Minibinder design against a Halomonas GGDEF domain-containing protein

Target, a GGDEF domain-containing protein from Halomonas: MLDINDQIAQETHLRELTGTDDLTGLANRRRLNERLKEEMSRARRHRHPLTLILLDIDHFKRINDTWGHLAGDQVLQAIGRLCLDTLRQEDVVARLGGEEFALVLPLTQLSEGQQLAERIRQCIETHDFGLGESVITASLGVAECRPDDDAETLLDRADRGLYAAKRSGRNRVISDE

Starting binder: PLFAPLDLDSDDDEEVIVAVRTELERLSEEGPPEIQRRAREFRRALRENPTKESAIARWRALQ

The predicted pose of the binder on its target:
Amino acid sequence: MLDINDQIAQETHLRELTGTDDLTGLANRRRLNERLKEEMSRARRHRHPLTLILLDIDHFKRINDTWGHLAGDQVLQAIGRLCLDTLRQEDVVARLGGEEFALVLPLTQLSEGQQLAERIRQCIETHDFGLGESVITASLGVAECRPDDDAETLLDRADRGLYAAKRSGRNRVISDE
Amino acid sequence: PLFAPLDLDSDDDEEVIVAVRTELERLSEEGPPEIQRRAREFRRALRENPTKESAIARWRALQ
Repeated sequence: MLDINDQIAQETHLRELTGTDDLTGLANRRRLNERLKEEMSRARRHRHPLTLILLDIDHFKRINDTWGHLAGDQVLQAIGRLCLDTLRQEDVVARLGGEEFALVLPLTQLSEGQQLAERIRQCIETHDFGLGESVITASLGVAECRPDDDAETLLDRADRGLYAAKRSGRNRVISDE
Repeated sequence: PLFAPLDLDSDDDEEVIVAVRTELERLSEEGPPEIQRRAREFRRALRENPTKESAIARWRALQ
């Protein structure tokens, strides 16, 4: 007979194996990594474009500190929904952990990915999260896959764009060409 | 100086994380070869565990 702690551990492990983030229902980090490698292999074989977007919610700790953990969770869920509403069926959206999200965009060139990232940024900035007068924003990094990329280098290039956005004032989209 | 002075005592965890990751990016491209290699390693680690505590620990370990 399992005690409650053993049951919780088993359920957590099973969720990680299924590749789903419990809070948002999006893909988790493991599933994103798998899908990213698959899409990069397909893009190389078929010679079609592939773009990656990384997104991080600006000042997310302040949201939790000001309105509590439940409000922060609701913000994460709302942002996941905004991303899904903007994407096509073939696109992948994942929550990587905490306040960071990733979007894998097959058949998408850099300029198209930049436009999508800007639409998402604007949707977040204008969305009413129900947190008083607070405005929630996000910073986004965009990178188009190159022939010599692997998953690590593509993620690193999008990450450089993301942190350039944070460094330059947040609430913006920066690409690493 | 090779290692920029950073304000690690800020109450804004994200500002500390951004500051550290910015300097790790610079060092991964401009530092001496051993420092470049370690900076790349630490950038990867921080991408997977992006906390103020991890950023501070990595920054101190690089020095």

All structures and binding effects here are model predictions, not experimental findings.

Round 1. Pro50 to Lys with Ser54 to Ala — predicted effect: favorable for binding. Loop residue Pro50 has no steady target contact, whereas Lys50 forms a salt bridge with target Glu100. Position 54, in helix 3, stays off the interface, and binder Arg21 loses a hydrogen bond to target Tyr163. The new bridge plausibly helps, though neither mutation is tested alone. This variant becomes the parent.

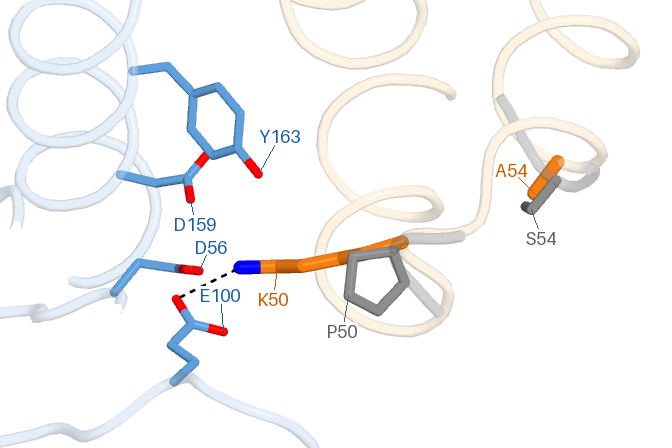
Pro50 to Lys and Ser54 to Ala with target Asp56, Glu100, Asp159 and Tyr163; old side chains are gray, new ones orange and target residues blue. These views use one predicted model apiece and draw its polar contacts as dashes; the text follows the consensus of the predictions, so the two can differ.

Round 2. Glu15 to Trp with Val18 to Trp vs. the parent: predicted far weaker. In helix 1, Val18 packs against target Tyr163, Lys166 and Arg167, while Glu15 has no steady contact. The variant cannot be placed reliably, perhaps because tryptophan overfills the space valine occupies. The parent stays.

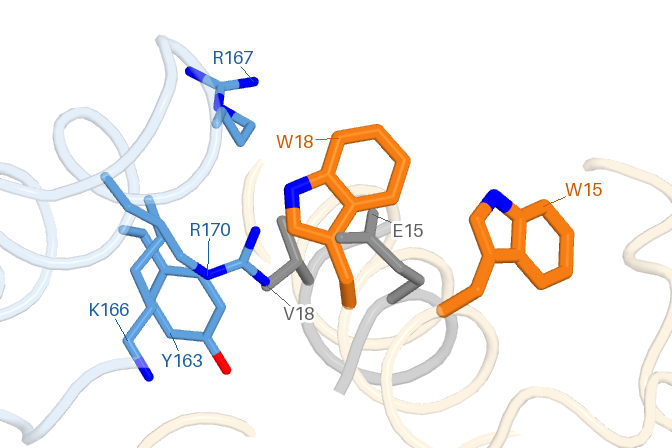
Glu15 to Trp and Val18 to Trp with target Tyr163, Lys166, Arg167 and Arg170.

Round 3. According to the prediction, the variant with Ile17 to Ala and Arg21 to Thr binds worse than the parent. Both sit in helix 1. Position 17 only grazes target Tyr163 either way. Thr21 still rests on that ring but lacks arginine's salt bridge to target Asp159. Either mutation could be responsible, and neither is kept.

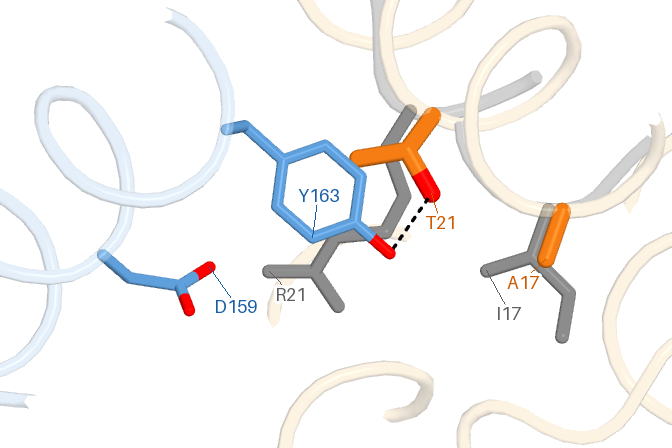
Ile17 to Ala and Arg21 to Thr with target Asp159 and Tyr163.

Round 4. Modeling suggests that, on mutating Glu25 to Arg, the binder loses affinity. Glu25, in helix 1, lies against target Arg160 and pairs with target Arg167. The variant's placement is uncertain, and repulsion from those two arginines is a likely cause. Glu25 stays.

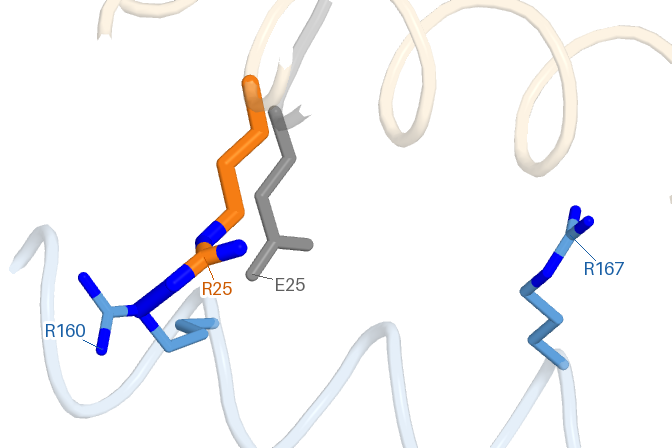
Glu25 to Arg with target Arg160 and Arg167.

Round 5. Asp12 to Leu with Lys50 to Ser — predicted effect: strongly unfavorable. Loop residue Asp12 only brushes target Arg62, but serine at 50 cannot replace the salt bridge to target Glu100. That loss may matter more, though no dependable complex emerges to confirm it. Both are dropped.

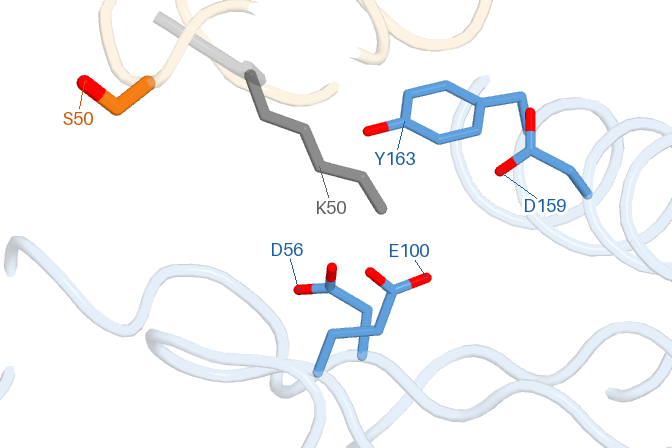
Lys50 to Ser, laid onto the parent's pose, with target Asp56, Glu100, Asp159 and Tyr163.

Round 6. Ile17 to Val with Glu34 to Asp vs. the parent: predicted about equivalent. Valine grazes target Tyr163 as isoleucine does, and position 34, in helix 2, has no steady contact in either form. Binder Lys50 adds a salt bridge to target Asp56 without evident benefit. The parent is unchanged.

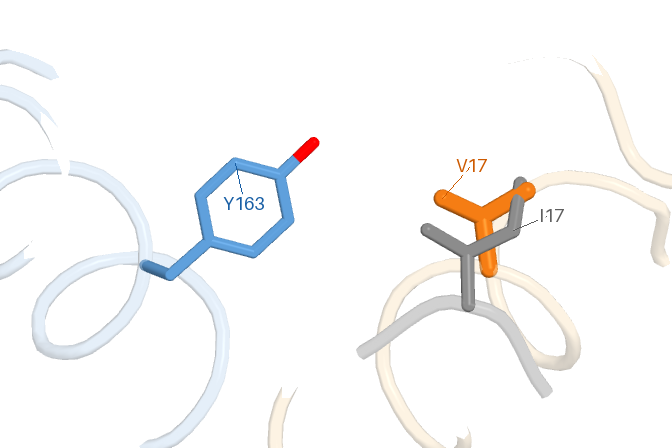
Ile17 to Val with target Tyr163.

Round 7. The variant with Glu25 to Lys and Arg47 to His is predicted to bind far worse than the parent. It again puts positive charge where target Arg160 and Arg167 would meet it, and removes a helix 2 arginine that lies against target Asp159. Its binding mode is unresolved, and it is discarded.

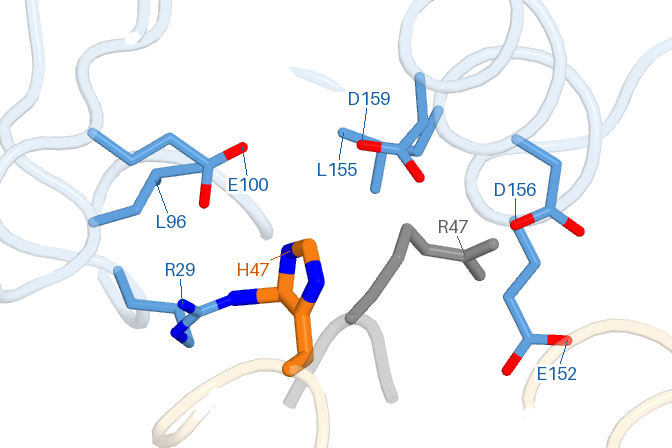
Arg47 to His with nearby target residues, including Glu152, Leu155, Asp156 and Asp159.

Round 8. With Glu25 to Lys and Arg44 to Phe, modeling suggests a large loss of affinity. Arg44, in helix 2, packs against target Glu152 and forms a salt bridge with it, which phenylalanine cannot do. Lys25 repeats the charge reversal, so the two effects cannot be separated. The variant has no reliable placement and is dropped.

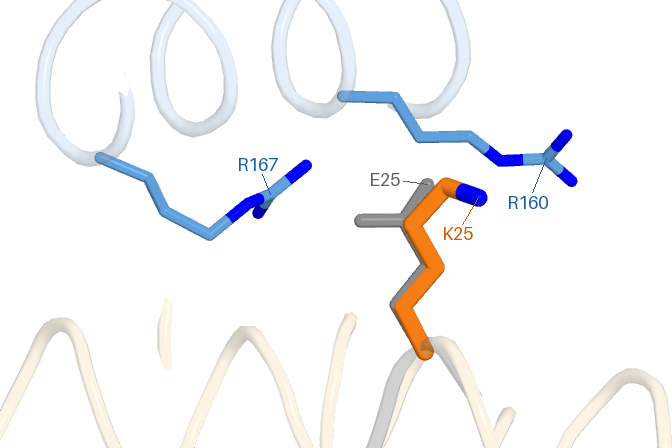
Glu25 to Lys, laid onto the parent's pose, with target Arg160 and Arg167.

Round 9. Arg21 to Leu — predicted effect: roughly neutral. Leucine keeps the packing on target Tyr163 and gives up the bridge to target Asp159. Binder Arg43 now pairs with that aspartate, and binder Lys50 packs against and hydrogen-bonds to the tyrosine. These neighbors may compensate, making the Arg21 bridge dispensable. The parent stays.

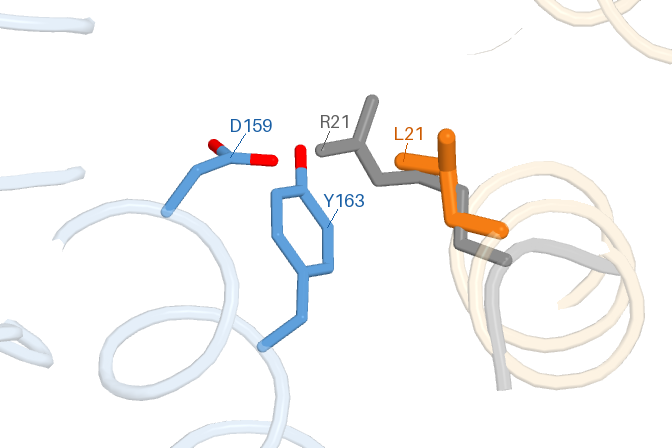
Arg21 to Leu with target Asp159 and Tyr163.

Round 10. Glu29 to Arg with Lys50 to Glu vs. the parent: predicted far weaker. Glu29, in helix 1, pairs with target Arg160, and Lys50 with target Glu100. Reversing both charges probably turns two attractions into repulsions, and the model cannot settle on a complex. Neither is kept.

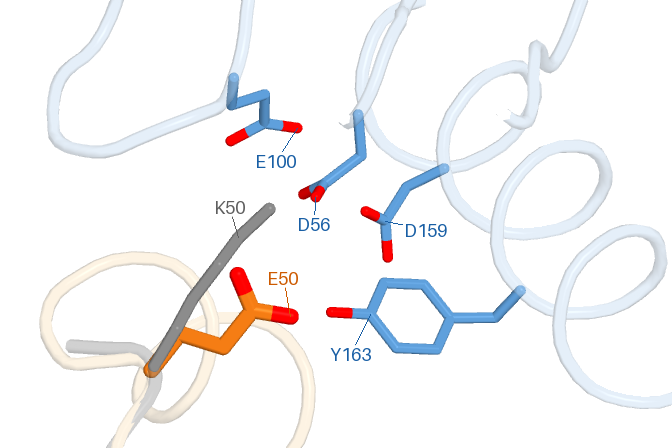
Lys50 to Glu, laid onto the parent's pose, with target Asp56, Glu100, Asp159 and Tyr163.

Round 11. According to the prediction, the variant with Glu14 to Asn and Arg47 to His binds far worse than the parent. Glu14, in helix 1, bridges to target Lys166 and Arg170, despite acidic target Asp56 and Glu99 nearby. Asparagine removes its charge, and histidine is shorter and mostly neutral compared with the arginine resting on target Asp159. Either could explain the uncertain placement. Both are dropped.

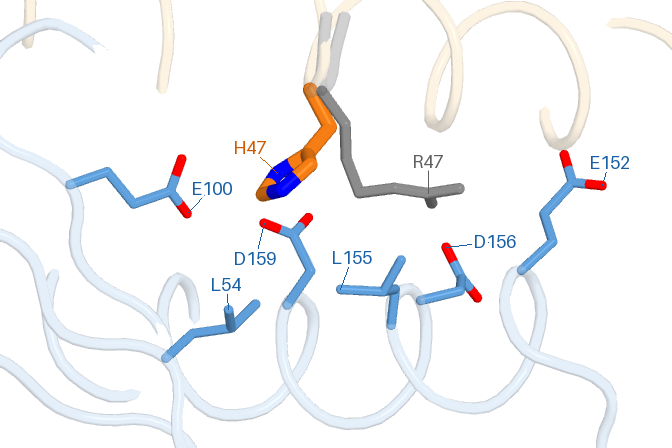
Arg47 to His, laid onto the parent's pose, with target residues including Glu152, Leu155, Asp156 and Asp159.

Round 12. Modeling suggests that, with Arg43 to Asp and Lys50 to Tyr, affinity falls sharply. Arg43, in helix 2, pairs with target Asp156, though it is also near target Arg160. Aspartate would face a like charge in Asp156, and Tyr50 cannot form the salt bridge to target Glu100. No trustworthy complex results, and the parent stays.

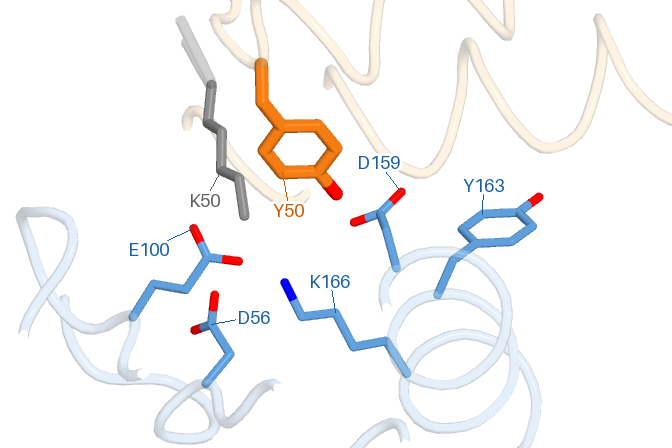
Lys50 to Tyr with target Asp56, Glu100, Asp159, Tyr163 and Lys166.

Round 13. Glu14 to Lys with Arg44 to Lys — predicted effect: strongly unfavorable. The variant's position on the target is unresolved. Lys44 keeps the charge that pairs with target Glu152, whereas Lys14 reverses the one facing target Lys166 and Arg170, making it the likelier, though unproven, cause. Neither is kept.

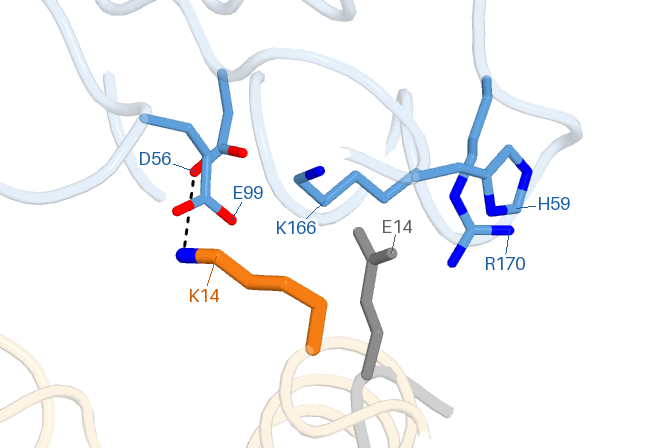
Glu14 to Lys with target Asp56, His59, Glu99, Lys166 and Arg170.

Round 14. Glu25 to Asp with Glu29 to Asp vs. the parent: predicted stronger. Asp25 keeps the bridge to target Arg167 but no longer packs on target Arg160, while Asp29 still pairs with Arg160. Shorter acids may hold these bridges with less flexibility to lose, but the contacts do not explain the gain. This variant becomes the parent.

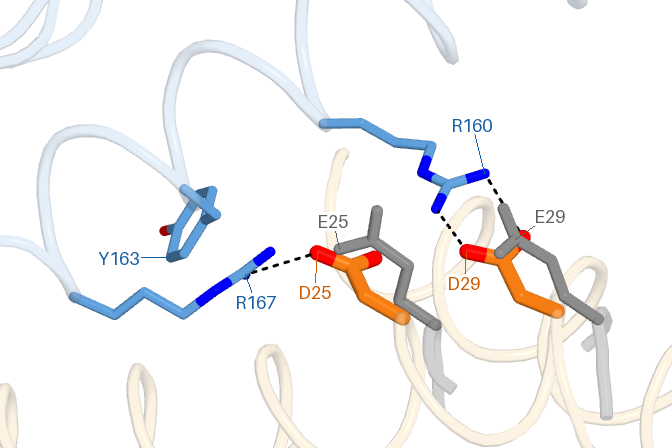
Glu25 to Asp and Glu29 to Asp with target Arg160, Tyr163 and Arg167.

Round 15. The Arg21 to Ala variant is predicted to bind far better than the parent. Alanine still packs on target Tyr163, without the bridge to target Asp159. Binder Asp25 gains a bridge to target Arg160. Binder Arg43 leaves that like-charged arginine and target Asp156, and hydrogen-bonds to the backbone of Asp159. Binder Glu14 nears target Glu99, a like charge. Removing bulk may let the helices seat better. Ala21 is carried forward.

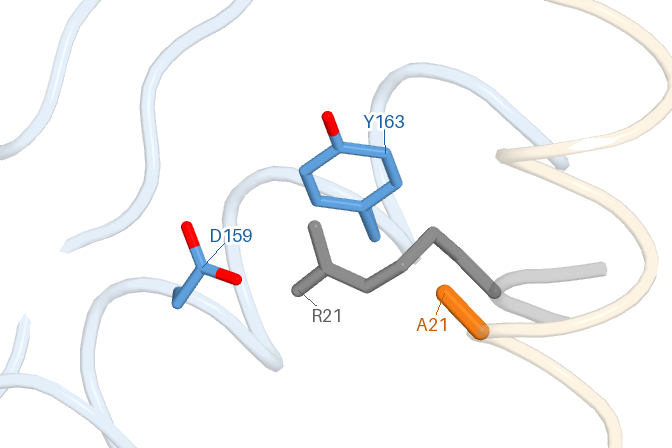
Arg21 to Ala with target Asp159 and Tyr163.

Round 16. Modeling suggests that, on mutating Ala21 to Met, the binder loses much affinity. Methionine also packs on target Tyr163, and binder Arg43 now presses against target Asp159 and Arg160. Renewed bulk may undo the improved seating, consistent with leucine doing no better than arginine. Ala21 stays.

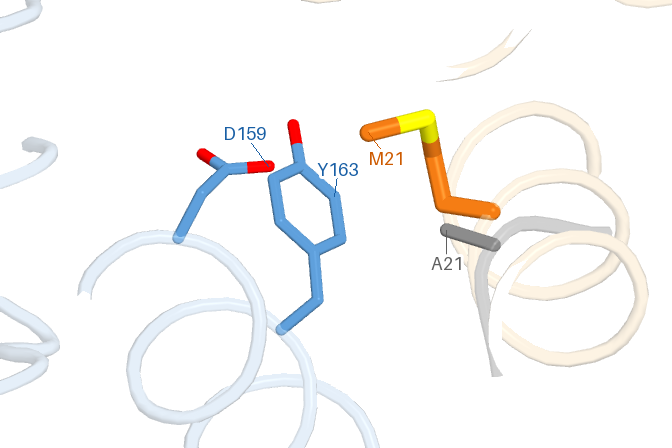
Ala21 to Met with target Asp159 and Tyr163.

Round 17. Asp25 to Tyr — predicted effect: strongly unfavorable. Tyrosine packs against target Asp159, Arg160 and Tyr163, and hydrogen-bonds to Asp159 and the backbones of target Asp156 and Arg160. Binder Asp13 and Glu14 also gain contacts, with target Lys61 and His59 respectively. However, the salt bridge to Arg160 disappears, binder Arg43 loses its backbone hydrogen bond, and Glu14 nears acidic target Asp58. The added contacts apparently cannot replace the negative charge. Asp25 stays.

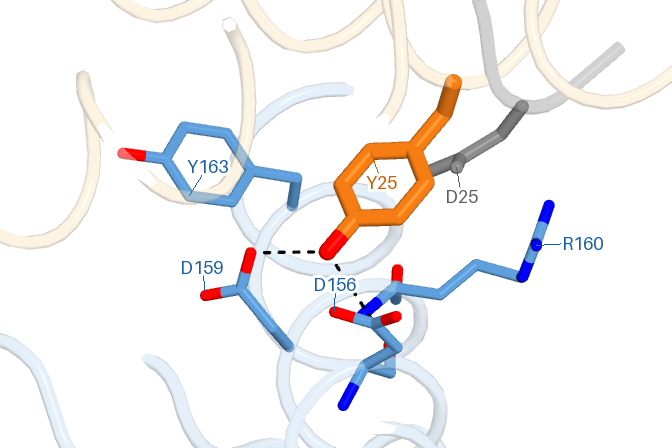
Asp25 to Tyr with target Asp156, Asp159, Arg160 and Tyr163.

The best design is the round 15 variant, carrying Arg21 to Ala, Glu25 to Asp, Glu29 to Asp, Pro50 to Lys and Ser54 to Ala. It is predicted to bind far better than the start, with a confidently modeled interface.

Final binder: PLFAPLDLDSDDDEEVIVAVATELDRLSDEGPPEIQRRAREFRRALRENKTKEAAIARWRALQ

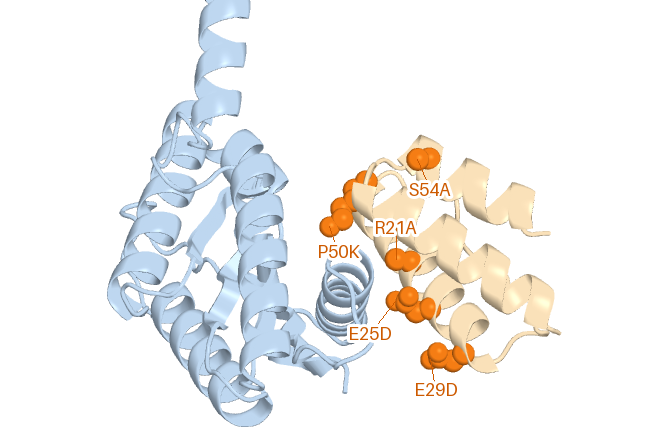
The final complex, with the target pale blue, the binder pale orange and side chains that differ from the start as orange spheres.

The predictions favor matching two oppositely charged target regions around a compact nonpolar contact. Binder helix 1 supplies the acids: Glu14 for target Lys166 and Arg170, Glu15 for Arg170, and Asp25 and Asp29 for Arg160. Helix 2 and the following loop supply the bases: binder Arg43, Arg44, Arg47 and Lys50 meet target Glu152, Asp156, Asp159 and Glu100. Binder Ile17, Val18 and Ala21 pack on target Tyr163, with binder Thr22 against target Arg167.

The clearest single-position preferences are alanine at binder position 21 and an acid at 25. Support for the other positions comes from contacts and paired mutations, so it is less certain. The predictions disfavor long side chains at 21, basic residues or tyrosine at 25, and probably great bulk at 18 and the removal or reversal of the paired charges.